# Mutations in an antibody Fv directed at a DNA methyltransferase

The antibody covered a surface toward the C-terminal end of the target sequence, which came from a DNA methyltransferase and may represent a single domain of it. The site consisted of a β-strand with neighbouring helices and loops, and it presented aromatic side chains among acidic and basic ones.

Target sequence: MPQDPSHRPVPKRLRQFAKNMRHEPTDAEAAMWRLLRDRRLSSYKFRRQVPFKNYVLDFVCFDKRLVIEIDGSQHAGSQRDAVREAALFAEGFSVARYWNNDVLQQSVSVLEDILAKLAGR

Starting Fv: VH: QVQLVQSGAEVKKPGSSVKVSCKASGGTLSGYYVHWVRQAPGQGLEWIGRISPSSGLTNYNQKFKGRATITADKSTSTAYMELSSLRSEDTAVYYCARGRFHDDGLFDYWGQGTLVTVSS VL: QIQLTQSPSSLSASVGDRVTITCSASSSISYIYWYQQKPGKAPKAWIYYTSYLASGVPSRFSGSGSGTDYTLTISSLQPEDFATYYCQQSDSEPPTFGGGTKVEIK

Binder residues are marked HC (heavy chain) or LC (light chain), and all other residues belong to the target. Numbering is sequential along each chain and follows no antibody scheme. All structures and effects on binding were computed, and none was measured.

In the starting model, HC W47, HC R50, HC N59, LC E93 and LC P95 surrounded target W99. CDR-H2 extended along the target from D102 to D113, CDR-H3 reached F89, S94 and K117, and CDR-L1 and CDR-L2 covered the stretch from R80 to E85. Each round tested one mutation on the best design so far.

## Round 1: HC H102E

The CDR-H3 mutation HC H102E ranked lower than the starting design. The histidine had rested against target F89, whereas the glutamate variant could not be placed reliably. A carboxylate is probably a poorer partner for a phenyl ring than an imidazole is, although no dependable structure was available to confirm this.

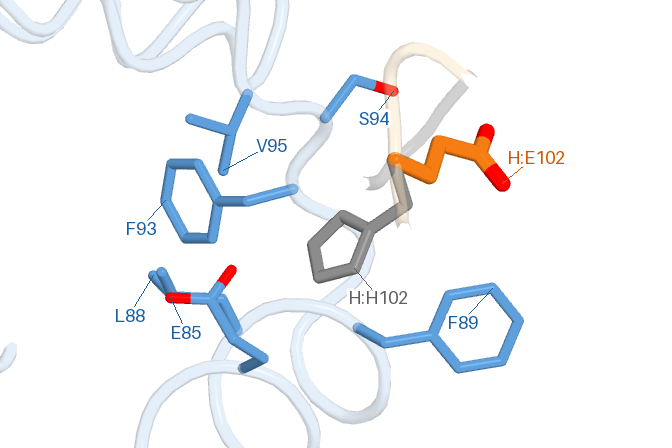
HC H102E is overlaid on the earlier pose near target E85, F89 and S94, with the old side chain in gray, the new one in orange and target residues in blue. These views use one predicted model apiece and draw its polar contacts as dashes; a bond that most other predictions lack is treated as absent in the text.

## Round 2: HC N59W

With HC N59W in CDR-H2, predicted affinity decreased. The asparagine had lain against target W99 while hydrogen bonding to D102. The variant's binding position was uncertain, but a bulky indole plausibly did not fit a site suited to a short amide.

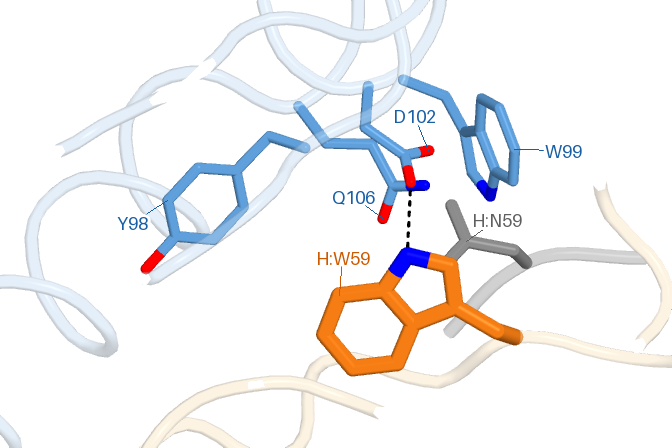
HC N59W is shown with target Y98, W99, D102 and Q106.

## Round 3: LC E93D

LC E93D, in CDR-L3, scored below the starting design. Glutamate had made contact with target W99, and no reliable arrangement emerged for aspartate. Removing a methylene preserved the negative charge while shortening the nonpolar stem, which may have left less surface to meet the indole. The starting design remained the best so far.

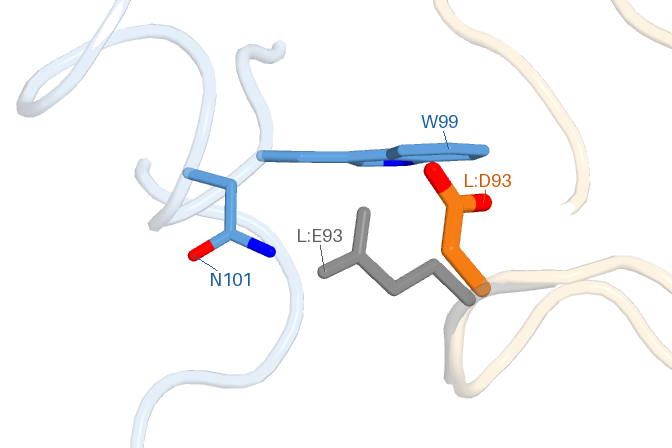
LC E93D is superimposed on the earlier pose beside target W99 and N101.

## Round 4: LC D91N

The ranking was essentially unchanged by LC D91N in CDR-L3. The aspartate had made no consistent contact, and the asparagine only grazed target A76 and G77, while HC L57 lost its contact with D102. The charge seemed to matter little in this design, and the mutation was not kept.

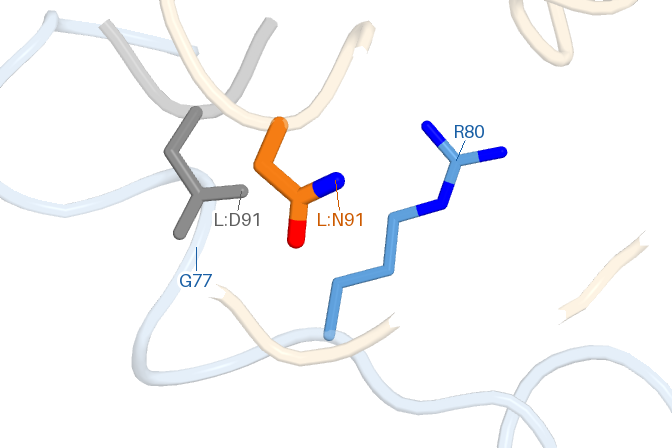
LC D91N appears alongside target G77 and R80.

## Round 5: HC D104Y

A variant carrying HC D104Y in CDR-H3 was predicted to bind more weakly. The aspartate had been in marginal contact with target R80 and R97, and the tyrosine variant gave no trustworthy pose. Lost attraction to those arginines or added bulk could have been responsible, but the contacts did not settle the cause.

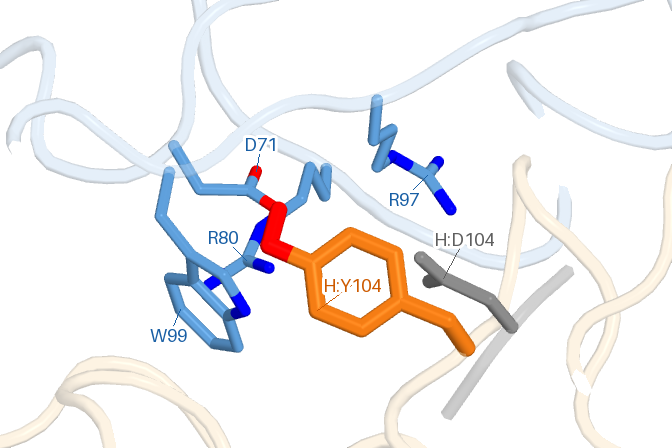
HC D104Y is drawn with target D71, R80, R97 and W99.

## Round 6: LC E93K

Reversing a CDR-L3 charge with LC E93K increased predicted affinity greatly. Lysine lay against target W99 just as glutamate had, so the contacts alone did not explain the gain. Its long stem and positive tip may have better suited the electron-rich indole and nearby acidic residues such as target D71. This variant became the best design so far.

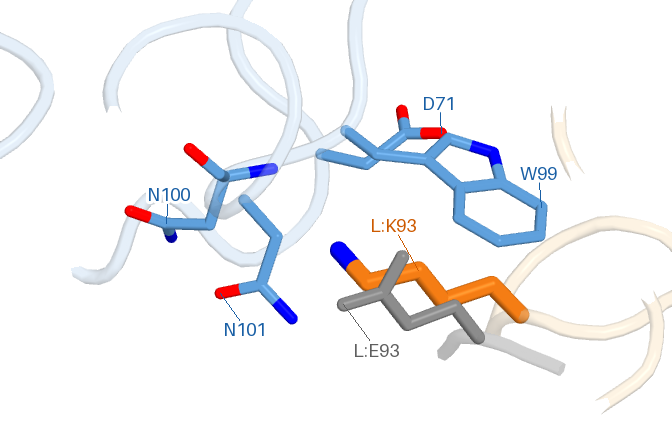
LC E93K is shown among target D71, W99, N100 and N101.

## Round 7: HC S54L

HC S54L, in CDR-H2, scored about level with the best design so far. Leucine turned a glancing contact with target A116 into nonpolar packing, and HC H102 gained contact with F89 and a hydrogen bond to the E85 backbone. These additions brought no clear net benefit, and serine was retained.

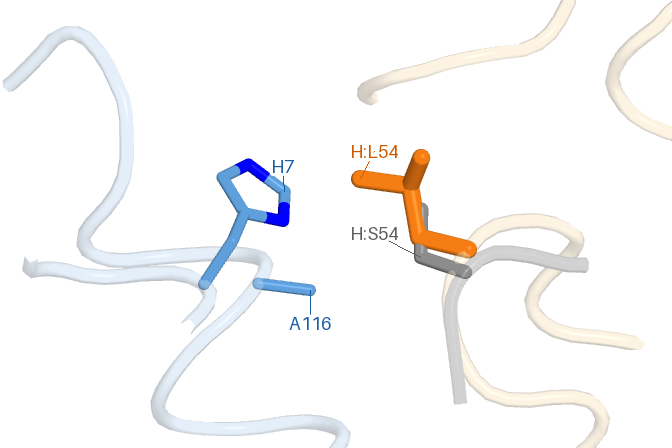
HC S54L appears with target H7 and A116.

## Round 8: HC N59Q

The modelled interface deteriorated with HC N59Q. Glutamine preserved the packing against target W99 and the hydrogen bond to D102, and added a hydrogen bond to W99. Elsewhere, HC Y33 bonded to K117 and LC Y31 reached A82. The contacts therefore did not account for the decline, although the longer side chain may have fitted less comfortably.

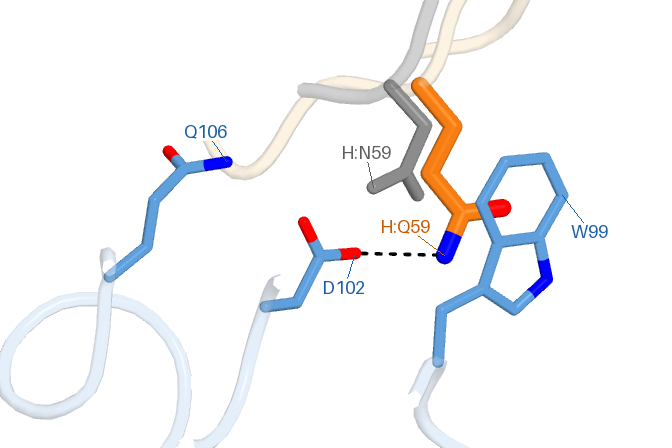
HC N59Q is drawn beside target W99, D102 and Q106.

## Round 9: LC Y49N

LC Y49N, in CDR-L2, ranked far lower than the best design so far. The tyrosine had covered A82 and E85 on a target helix, whereas asparagine scarcely reached A82. The hydrogen bond from LC Y31 to R80 and the packing of HC H102 against S94 also disappeared. A broad ring apparently provided coverage of the helix that a small amide could not.

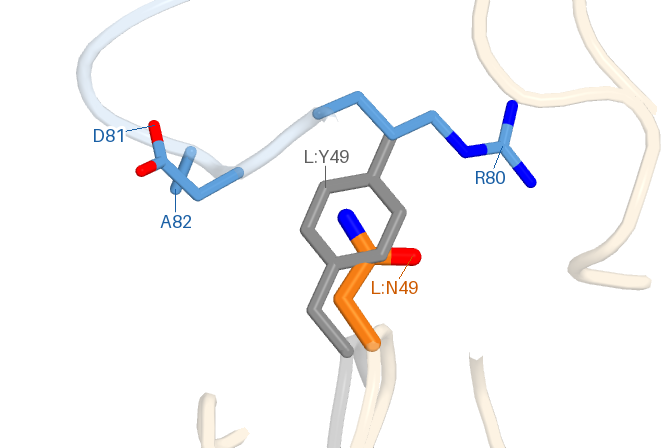
LC Y49N is shown near target R80, D81 and A82, with the old binder overlaid on the new pose.

## Round 10: HC N59F

Predicted affinity decreased sharply with HC N59F. Phenylalanine could not replace the hydrogen bond to target D102 and made no lasting contact of its own. HC W47 and LC K93 also lost their packing against W99, although LC Y31 gained contact with A82. Together with the tryptophan and glutamine results, this suggested a position with little tolerance for side chains larger than asparagine.

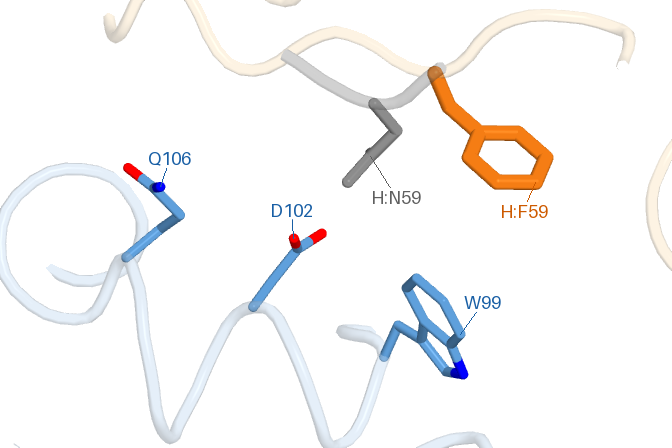
HC N59F appears with target W99, D102 and Q106.

## Round 11: LC S90F

The modelled interface improved with LC S90F in CDR-L3. Serine had only brushed target R80, whereas phenylalanine packed against W99 and hydrogen bonded through its backbone to R97. The binder shifted, bringing the HC G31 backbone into a hydrogen bond with K117. HC H102 gained contact with F89 and a bond to the F93 backbone but stopped packing against S94, and HC W47 left W99.

The gain probably reflected both the new aromatic contact and the altered pose. LC S90F was carried forward with LC E93K.

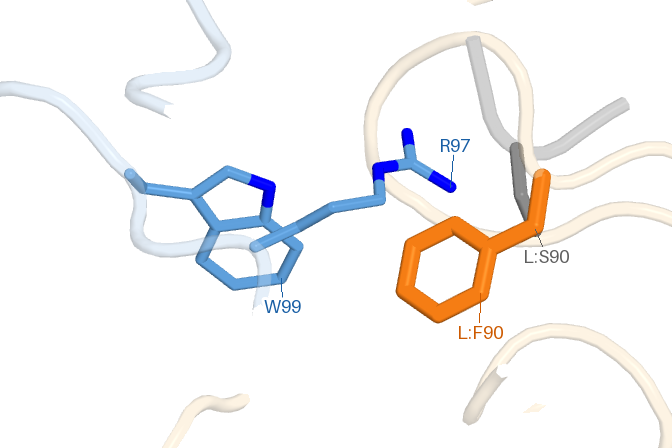
LC S90F is drawn with target R97 and W99.

## Round 12: LC S30V

Predicted affinity held roughly steady after LC S30V in CDR-L1. Serine had touched target R80 and hydrogen bonded to its backbone, while valine gave up that bond and packed along R80, D81 and A82. Heavy-chain contacts were also exchanged, with HC Y33 and HC F101 engaging K117 as HC G31 released it. Gains and losses appeared to cancel, and the mutation was not adopted.

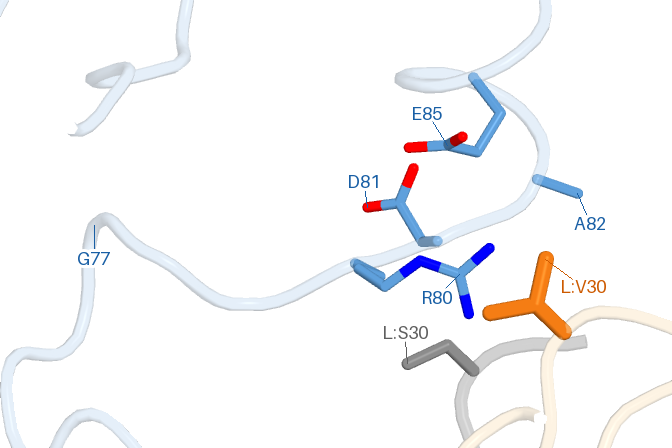
LC S30V is shown beside target R80, D81, A82 and E85.

## Round 13: HC G31Y

The CDR-H1 mutation HC G31Y scored below the best design so far. Tyrosine reached target A116 and G120, but the hydrogen bond from the glycine backbone to K117 was lost. Despite some added CDR-H3 packing, HC H102 also lost its bond to the F93 backbone, and LC Y49 left A86. Glycine may have allowed a close backbone approach that a large ring prevented.

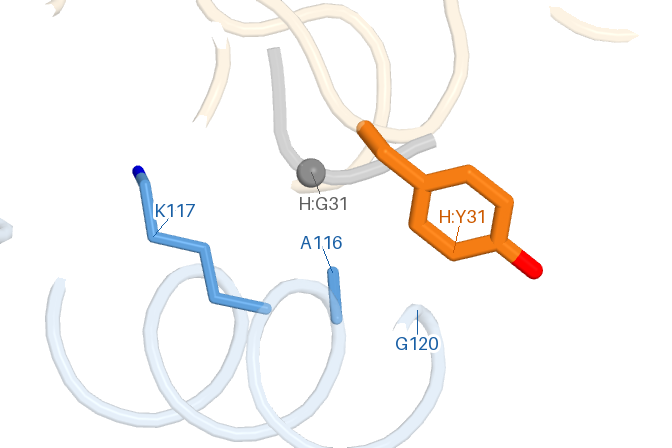
HC G31Y appears alongside target A116, K117 and G120.

## Round 14: HC S55G

With HC S55G in CDR-H2, the Fv was predicted to bind more weakly. Serine had sat against S109, E112 and D113 on a target helix, which glycine hardly touched. The binder moved and formed new hydrogen bonds to R97, but lost those from HC G31 to K117 and from HC H102 to S94 and V95. The small serine side chain may have helped to seat the loop, which glycine would also make more flexible.

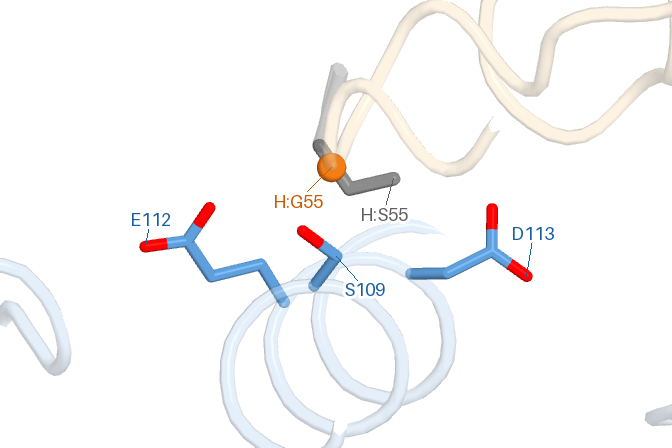
HC S55G is drawn with target S109, E112 and D113.

## Round 15: HC H102R

HC H102R caused the modelled interface to deteriorate severely. In the best design so far, histidine packed against target F89, hydrogen bonded to S94 and the F93 backbone, and paired backbone to backbone with V95. Arginine kept only the F89 contact, and the losses spread to HC G31, LC Y31 and LC Y49. Since glutamate had also ranked lower, the site seemed to favor a compact, hydrogen-bonding ring over a flexible side chain of either charge.

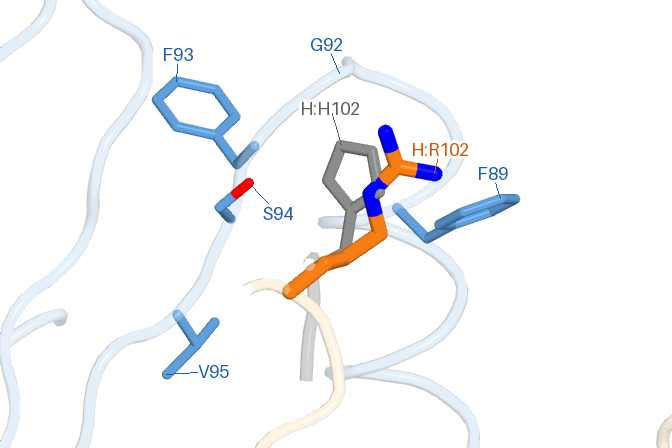
HC H102R is shown with target F89, G92, F93, S94 and V95.

## Round 16: HC Y33H

The Fv bearing HC Y33H in CDR-H1 was predicted to bind more tightly. Histidine maintained the tyrosine's hydrogen bond to target D113 and also packed against that residue. HC R50 gained a salt bridge with D102 and HC F101 met K117, while LC Y31 lost its hydrogen bond to R80. The smaller ring may have let the heavy chain settle more closely on the target. This mutation joined those already kept.

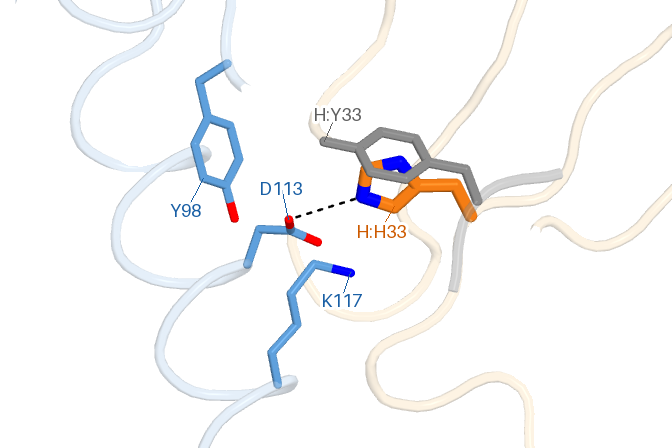
HC Y33H appears beside target Y98, D113 and K117.

## Round 17: LC K93R

LC K93R ranked lower than the best design so far. Arginine still lay against target W99, and HC W47 regained contact there, but the HC R50 salt bridge with D102 and the HC S55 backbone hydrogen bond to S109 were lost. Positive charge alone was evidently insufficient, perhaps because the broad guanidinium group disturbed the fit around W99. Lysine was retained.

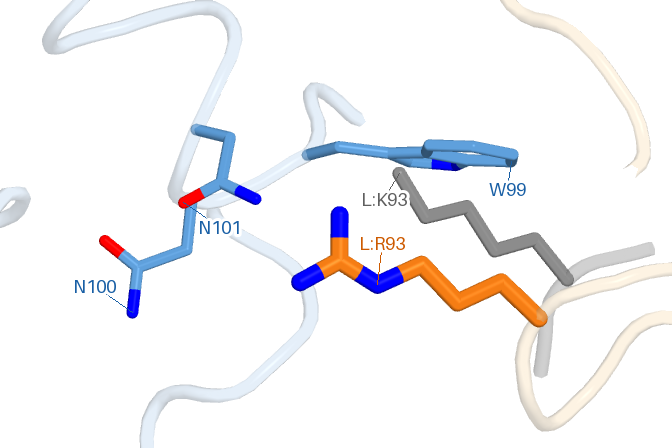
LC K93R is drawn with target W99, N100 and N101.

## The final design and the target's preferences

The best design overall combined LC E93K, LC S90F and HC Y33H. It ranked far higher than the starting Fv, and its interface was predicted with confidence.

Final Fv: VH: QVQLVQSGAEVKKPGSSVKVSCKASGGTLSGYHVHWVRQAPGQGLEWIGRISPSSGLTNYNQKFKGRATITADKSTSTAYMELSSLRSEDTAVYYCARGRFHDDGLFDYWGQGTLVTVSS VL: QIQLTQSPSSLSASVGDRVTITCSASSSISYIYWYQQKPGKAPKAWIYYTSYLASGVPSRFSGSGSGTDYTLTISSLQPEDFATYYCQQFDSKPPTFGGGTKVEIK

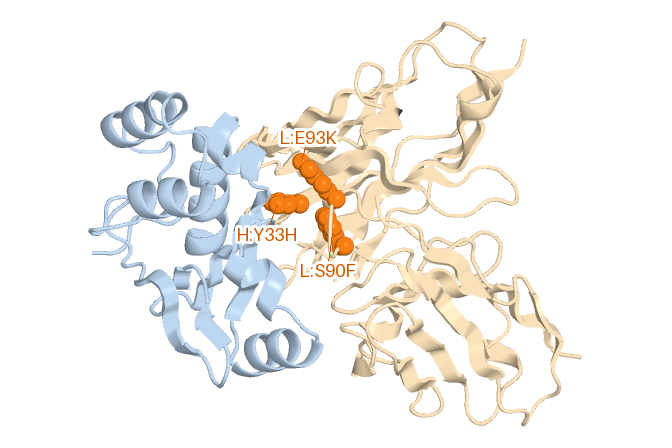
The final complex is shown with the target in pale blue, the binder in pale orange and the side chains that differ from the start as orange spheres.

Around target W99, the predictions favored an aromatic ring at LC 90, lysine at LC 93 and the short amide of HC N59, which also bonded to D102. Along the helix bearing D113 and K117, they favored a small hydrogen-bonding ring at HC 33, serine at HC 55 and glycine at HC 31. Histidine at HC 102 suited F89 and the adjacent strand, and tyrosine at LC 49 suited the helix face formed by A82, E85 and A86. The final model also featured broad packing by HC L57, HC F101 and LC Y31, and salt bridges from HC R50 to D102 and from LC D91 to R80, although these interactions were not tested individually.

The predictions argued against enlarging HC 59 or HC 31, shrinking LC 49 or HC 55, placing glutamate or arginine at HC 102, and replacing HC D104 with tyrosine. At LC 93, both the acidic residues and arginine were less favorable than lysine. Extra nonpolar contact at HC 54 or LC 30 made little difference. Overall, the predictions favored side chains sized to fit around W99 while preserving hydrogen bonds to the strand and its flanking helix.